Mutating a minibinder against POP5

The target is ribonuclease P/MRP protein subunit POP5, from Fungi incertae sedis.

Target sequence: MVRFKNRYILFEILFEETNGSKATHLQPTHPFDTPLNTRTLQNLFKEQIVLNFGDYGQGCLGSSLQVKYFSPYTNIGIARVARDHYHTLWATLTFITSIEKQDCLFRVIHLGGTIKSCQQAAIKYDRELLLKLQQILSKRKDKQPDIPELIVKSRRDIMALET

Starting binder: DKKKEKKDEKEIKRKFKNISEFLKDVAKEQLKENKRILKELYKEMKKEYKKGGKKFRKHMKKQLKKLKKRIKEVIKVLQ

Co-folded model of the target and the binder:
Amino acid sequence: MVRFKNRYILFEILFEETNGSKATHLQPTHPFDTPLNTRTLQNLFKEQIVLNFGDYGQGCLGSSLQVKYFSPYTNIGIARVARDHYHTLWATLTFITSIEKQDCLFRVIHLGGTIKSCQQAAIKYDRELLLKLQQILSKRKDKQPDIPELIVKSRRDIMALET
Amino acid sequence: DKKKEKKDEKEIKRKFKNISEFLKDVAKEQLKENKRILKELYKEMKKEYKKGGKKFRKHMKKQLKKLKKRIKEVIKVLQ
């Protein structure tokens, strides 16, 4: 029987909207050219833990700390952390107020003792956000991504996650 | 029809504005939960502080002060 336990945090990144920005916001060298993914977020979390907690944070930086999932369309992610350090990770997320100069807020949606409960919550939230995105984009004349295909991909990718 | 297109554009802008205003409310609700978590973390760090030796306690004192300052900042935002 395994006695060591992890916690899984389902989080959302909410970016501050910048209405009225000129074409400079669309330049290729902007943060959009450096995509957020599990690796960049994992590195960001480790850096912020050290910044905020110093040597106390070292217990949080072990092999248990991992970003397991991230969707660049919905900004939903899943992070694994050692049970005894989930407060440290949660506090760290609270203190992140920007990523690459873009103002943001981390919202914790779900805390689970198993990956399965976070997977179920993540599938639900990704689908809801993608449907909202579809509704917003359907009112535009521009070419749109295939939202139903993204929902299927999201479910598949989330269900494939391993502890 | 230009009038219909302008109406649809206003509706899209209104939805973005409402999402932004919702973000402000979501931030306050999230900070209430975050305040609880930060206070629990502070209690756990104090517990570890009391268990440690002199060198460990000296180091932890800096981290405890930093966390307490952050909790005060969160409380200010909530009010």

All structures and binding outcomes here come from computer prediction, and none has been measured in an experiment.

The first design is F16Q/R70Q. Binder Phe16, in helix 1, has no steady target contact, while Arg70, in helix 2, hydrogen-bonds to target Asn52 and rests on Phe95. Against the starting binder, the predicted outcome is a loss, so the start remains the incumbent. Gln70 keeps the Phe95 contact but not the hydrogen bond, and Gln16 makes no lasting contact. The missing bond may matter, though either mutation could be responsible.

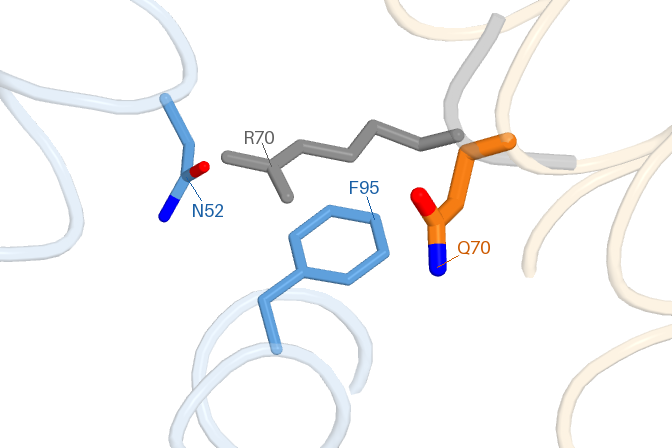
R70Q near target Asn52 and Phe95, with the old side chain gray, the new one orange and target residues blue. Each close-up shows one of several predicted models, with close polar atoms joined by dashes; some don't hold up in repeat predictions, and the text doesn't count them.

Next is F16M/N34L, where binder Asn34 hydrogen-bonds to target Trp90 and Thr94. The pair presumably leaves binding on par with the incumbent, which stays. The pose shifts, and Leu34 lies against target Ala91, Thr94 and Phe95, while Met16 stays uninvolved. Binder Lys15 and Gln30 gain contacts as Leu38, Glu40 and Leu41 lose some. Hydrophobic packing may roughly repay the lost hydrogen bonds.

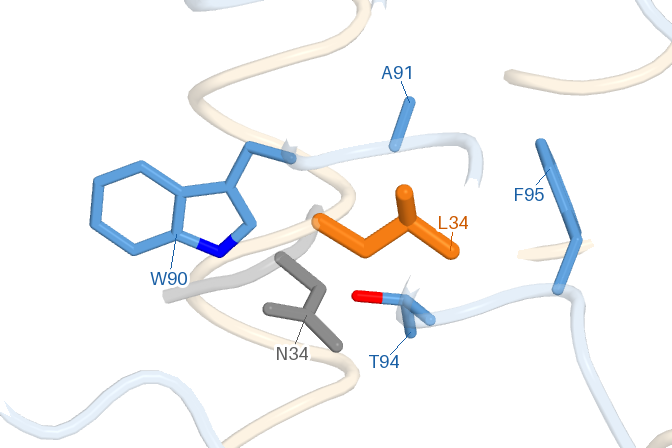
N34L with target Trp90, Ala91, Thr94 and Phe95.

I12L/L23N changes binder Ile12, which has no regular target partner, and Leu23, which sits against target Leu14. Predicted binding is diminished, and the pair is dropped. Leu12 only grazes target Phe95, and Asn23 holds no contact, although binder Ile19 reaches target Leu105. A short polar side chain probably suits this hydrophobic strand surface poorly, but it is not tested alone.

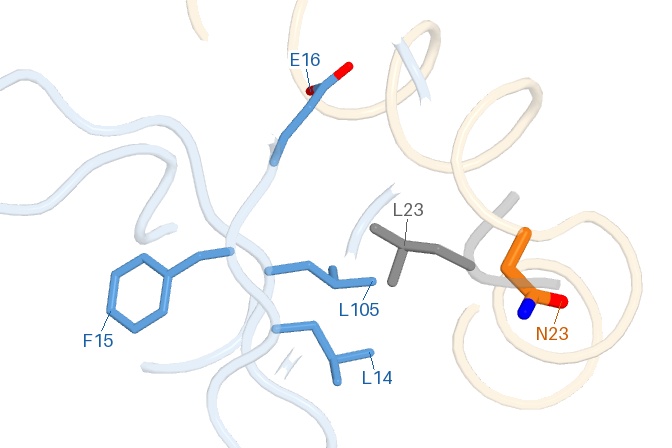
L23N with target Leu14, Phe15, Glu16 and Leu105.

F16I/Q30G alters binder Phe16 again, along with Gln30, which lies against target Arg107. In the prediction this severely compromises binding, and the incumbent stands. The binder cannot be placed reliably, so there are no contacts to read. Glycine removes a contacting side chain and tends to destabilize helices, a plausible cause, though Ile16 may contribute.

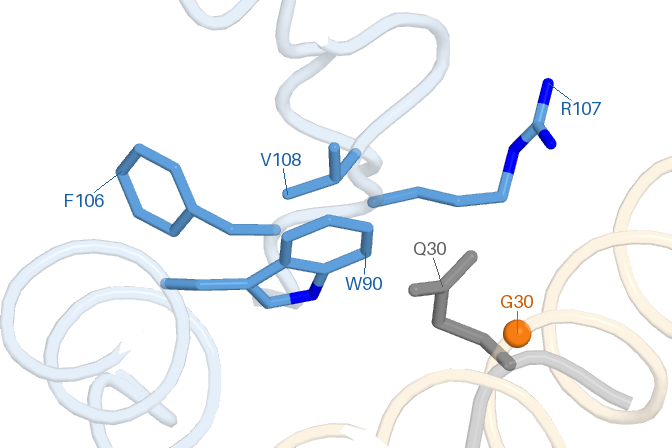
Q30G with target Trp90, Phe106, Arg107 and Val108.

Q30E puts a negative charge on that same binder position beside target Arg107. It weakens predicted binding and is set aside. Glu30 keeps the packing and forms a salt bridge with Arg107, but the pose shifts and binder Leu41 leaves target Tyr56. The new charge pair may not be worth the disturbance farther along the helix.

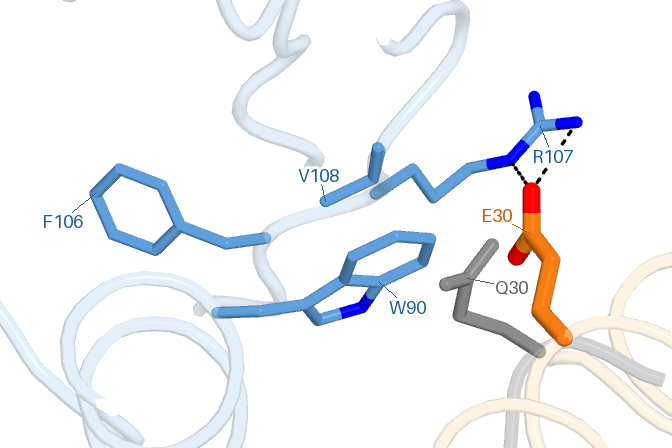
Q30E with target Trp90, Phe106, Arg107 and Val108.

L23F replaces the binder leucine on target Leu14 with an aromatic ring. The computed outcome is a loss of binding, and Leu23 stays. Phe23 touches target Phe15 and Leu105 as well as Leu14, so the contacts do not explain the result.

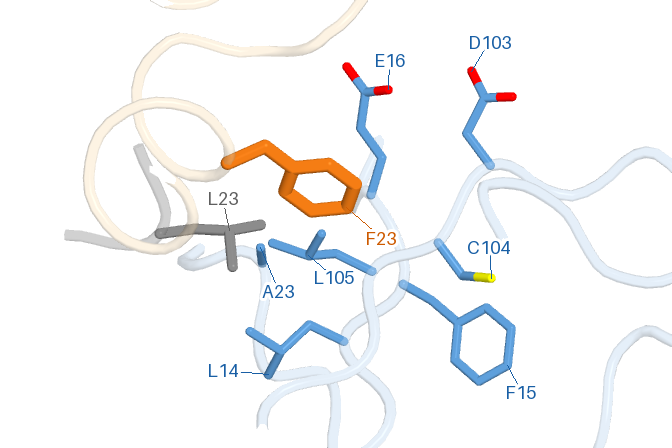
L23F with target Leu14, Phe15, Glu16 and Leu105 among the surrounding residues.

L38G/L67K changes a leucine in each binder helix. Leu38 contacts target Ala91 and Phe95, and Leu67 contacts Phe53 and Phe95. Relative to the incumbent, the predicted result is a large loss, and neither is kept. No dependable binding mode emerges. Removing one leucine and replacing the other with a charge likely ruins the hydrophobic cover over target Phe95, though their shares cannot be separated.

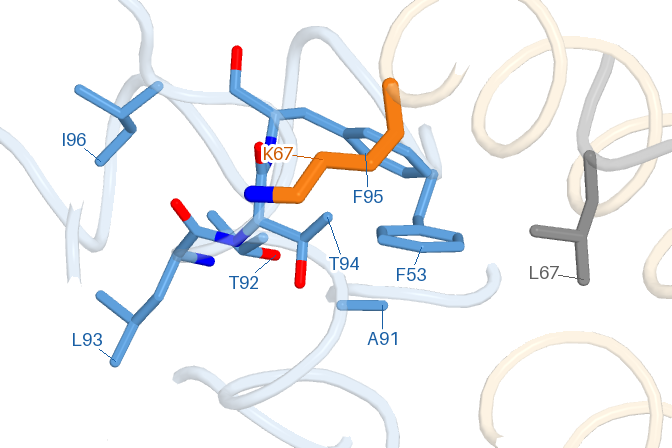
L67K, overlaid on the earlier design's pose, with target Phe53 and Ala91 through Ile96.

I37L swaps isomers at binder position 37, which lies on target His87 and Trp90. It presumably makes the design a poorer binder than the incumbent, so Ile37 stays. Leu37 touches the same residues, but binder Asn34 loses its packing on target Thr94, and Lys66 its hydrogen bond to the target Leu51 backbone. The different branching may seat the binder less well.

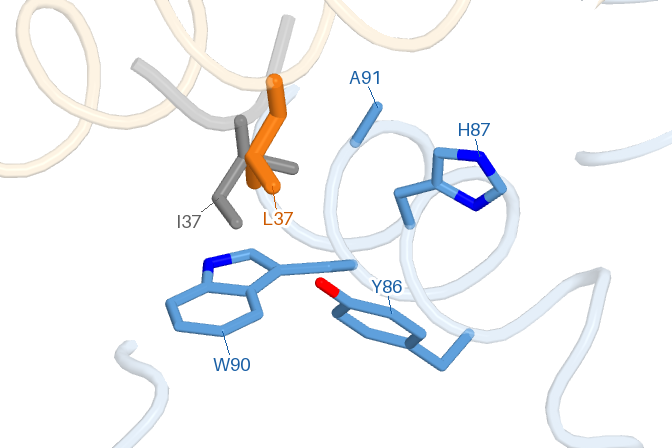
I37L with target Tyr86, His87, Trp90 and Ala91.

A27M lengthens a helix 1 residue of the binder that only brushes target Leu105. Predicted binding is enhanced, and this design becomes the incumbent. Met27 settles onto Leu105, while binder Lys15 reaches target Thr97 and the Ser20 backbone hydrogen-bonds to target Glu16. The flexible, nonpolar methionine probably spans a gap that alanine leaves open.

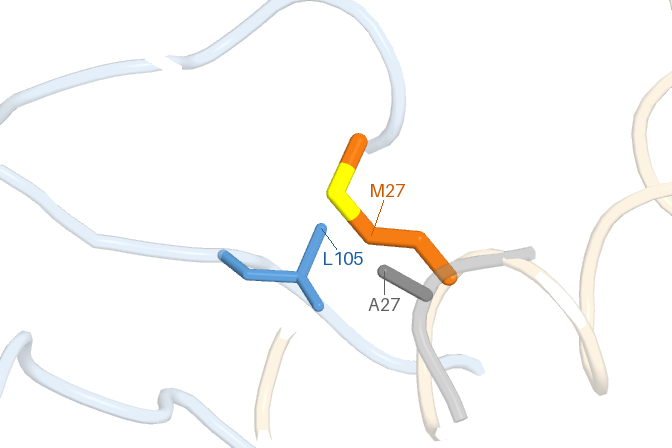
A27M beside target Leu105.

N18R changes binder Asn18, which has only marginal contact with target Glu16. The mutation appears to boost modelled binding greatly and joins A27M in the incumbent. Arg18 forms a salt bridge with Glu16. Binder Ile12 and Phe16 now pack against target Phe95, and Ile19 against Leu105, while Ser20 and Leu23 leave target Glu16 and Phe22 leaves target His25. Arginine has the reach and charge for this acidic loop residue, and may help seat the early part of helix 1.

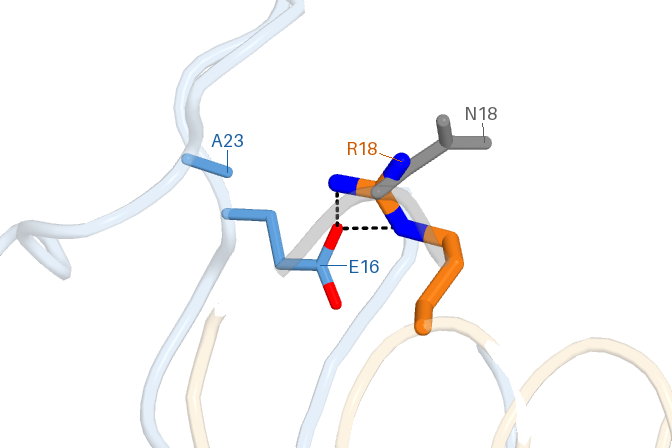
N18R with target Glu16 and Ala23, the old binder overlaid on the new pose.

E44Y places an aromatic ring at binder position 44, where glutamate just skims target Tyr56. It sharply weakens predicted binding and is discarded. Tyr44 does pack against Tyr56, but binder Asp8 comes off target Leu51, and Ile12 and Phe16 come off Phe95. The bulky ring may win its local contact by displacing the far end of the helix.

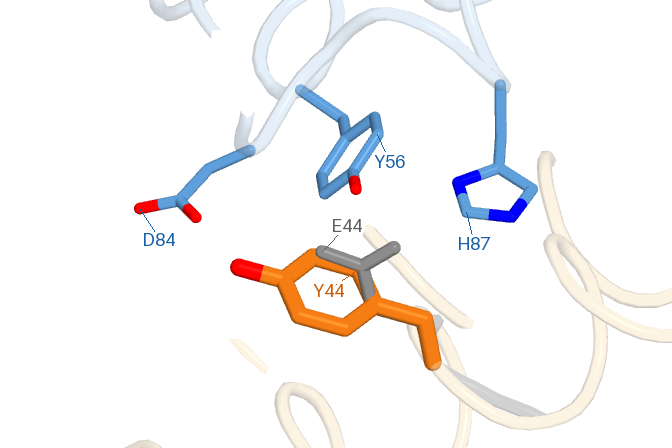
E44Y with target Tyr56, Asp84 and His87.

E40Q removes the charge from binder Glu40, which touches and hydrogen-bonds to target His87. The computed outcome is no real change in binding, and the incumbent keeps Glu40. Gln40 makes the same contacts, suggesting that a polar group of this length is enough, charged or not.

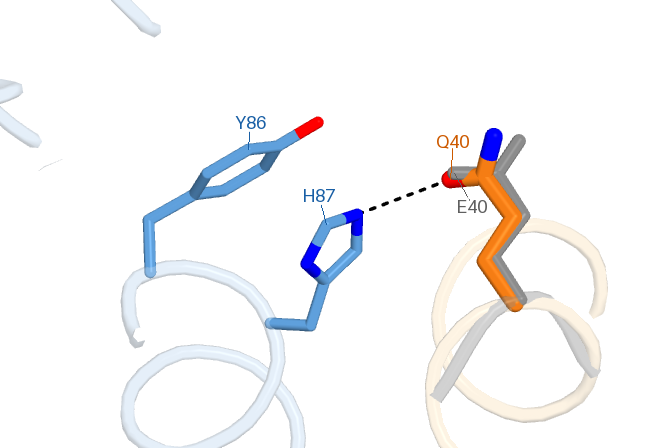
E40Q with target Tyr86 and His87.

In L41F/M45K, binder Leu41 starts out nestled among target Phe53, Tyr56, His87 and Thr88, and Met45 lies on Phe53 and Tyr56. With the incumbent as the comparison, the predicted outcome is a heavy loss, and the pair is rejected. The model finds no trustworthy placement for the binder. Phenylalanine may crowd the pocket, and lysine brings charge to an aromatic patch. Either or both could be the cause.

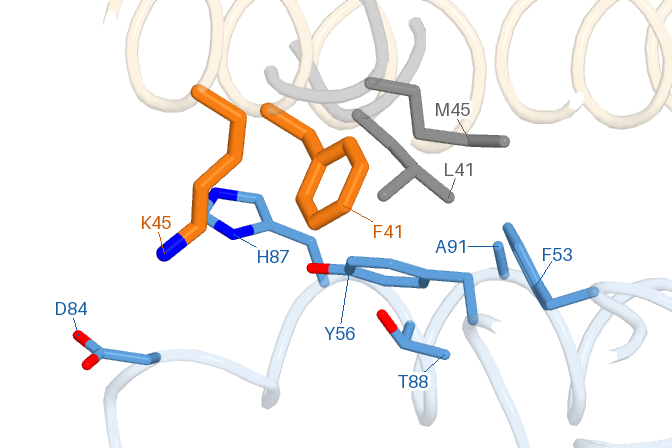
L41F/M45K with target Phe53, Tyr56, Asp84, His87, Thr88 and Ala91.

L23Y/N34D revisits two binder positions. In the incumbent, Leu23 only grazes target Ala23 and Leu105, while Asn34 hydrogen-bonds to target Trp90 and Thr94. The pair presumably makes a better binder than the incumbent, and both mutations are carried forward. Tyr23 hydrogen-bonds to target Glu16 and packs against it, Lys22, Ala23 and Leu105. Asp34 keeps the Trp90 bond and touches Thr94 without bonding to it, and binder Arg18 adds packing on target Asp103. The hydroxyl may give tyrosine an anchor that phenylalanine lacks, but L23F was tried in an earlier background, and neither mutation here is isolated.

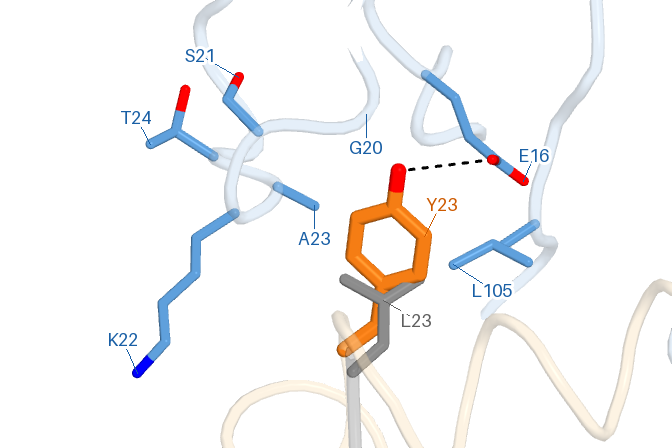
L23Y with target Glu16, Gly20 through Thr24, and Leu105.

R14T shortens binder Arg14, which forms a salt bridge with target Asp103. Predicted binding is about preserved, and the incumbent is unchanged. Thr14 makes no steady contact and binder Arg18 loses its packing on Asp103, while Tyr23 picks up target His25 and Leu26. Either the bridge contributes little or the new packing offsets it.

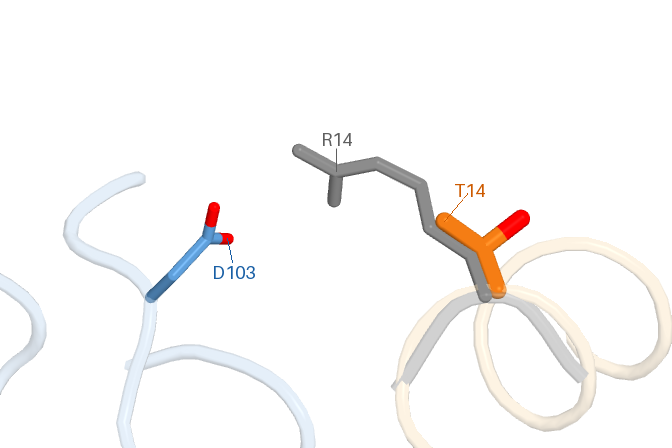
R14T beside target Asp103.

I37L returns in the current background, where binder Ile37 still rests on target His87 and Trp90. It appears to compromise modelled binding and is again dropped. Leu37 adds target Tyr86, and binder Ile12 and Tyr23 gain contacts, but Glu40 loses packing on target His87, Arg18 on Asp103 and Tyr23 on Ala23. Both tests suggest that isoleucine's shape matters beyond its hydrophobicity.

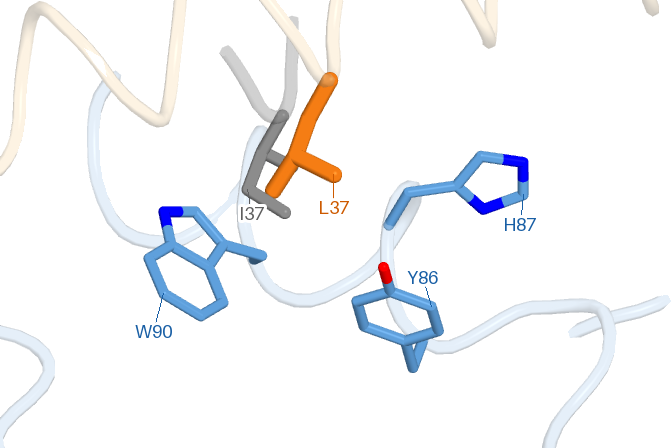
I37L with target Tyr86, His87 and Trp90.

L41Q/Q63W changes binder Leu41, in its pocket of target Phe53, Tyr56, His87 and Thr88, and helix 2's Gln63, which touches Phe53. It greatly weakens predicted binding, and the incumbent holds. Gln41 hydrogen-bonds to Tyr56 and Thr88, and Trp63 spreads over target Asn52, Phe53 and Gly54. However, binder Tyr23 lets go of target Glu16, and Arg18 loses packing on Asp103. Burying an amide may cost more than its bonds return, or the tryptophan may shift the binder.

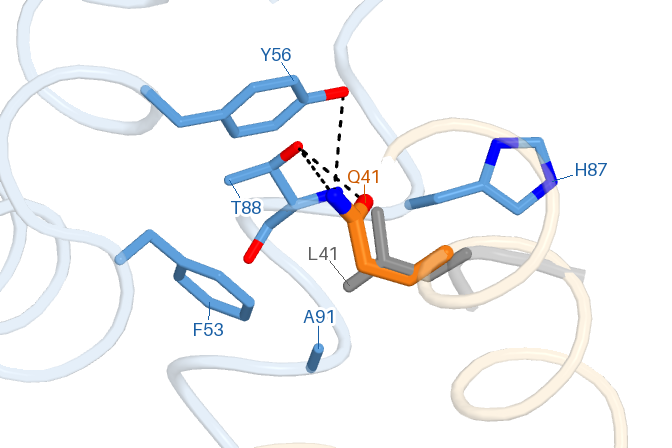
L41Q with target Phe53, Tyr56, His87, Thr88 and Ala91.

The best design overall is A27M/N18R/L23Y/N34D, confidently modelled and predicted to bind far better than the start.

Final binder: DKKKEKKDEKEIKRKFKRISEFYKDVMKEQLKEDKRILKELYKEMKKEYKKGGKKFRKHMKKQLKKLKKRIKEVIKVLQ

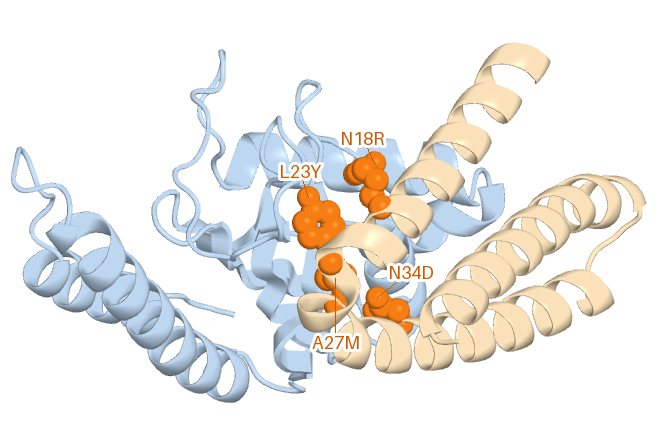
The final complex, with the target pale blue, the binder pale orange and the side chains that differ from the start as orange spheres.

The predictions favor a hydrophobic core over target Phe53, Tyr56, Ala91 and Phe95, supplied by binder Leu38, Leu41, Met45 and Leu67, with Ile12 and Phe16 also on Phe95. The evidence for keeping that core comes from paired mutations. Target His87 and Trp90 prefer isoleucine to leucine at binder position 37, while glutamate and glutamine serve about equally at 40. Binder Asp34 and Arg70 provide hydrogen bonds to target Trp90 and Asn52, although position 34 seems tolerant.

The clearest predicted gains come from extending side chains that almost reach the target: arginine at binder 18 for the acidic Glu16 and Asp103, and methionine at 27 for Leu105. Tyrosine at 23, also bonded to target Glu16, is favored in combination with Asp34. The predictions argue against glycine at contacting helix positions, polar or charged replacements in the core, glutamate at binder 30, phenylalanine at 23 and tyrosine at 44. An added contact is no guarantee of better predicted binding, especially when contacts elsewhere are lost.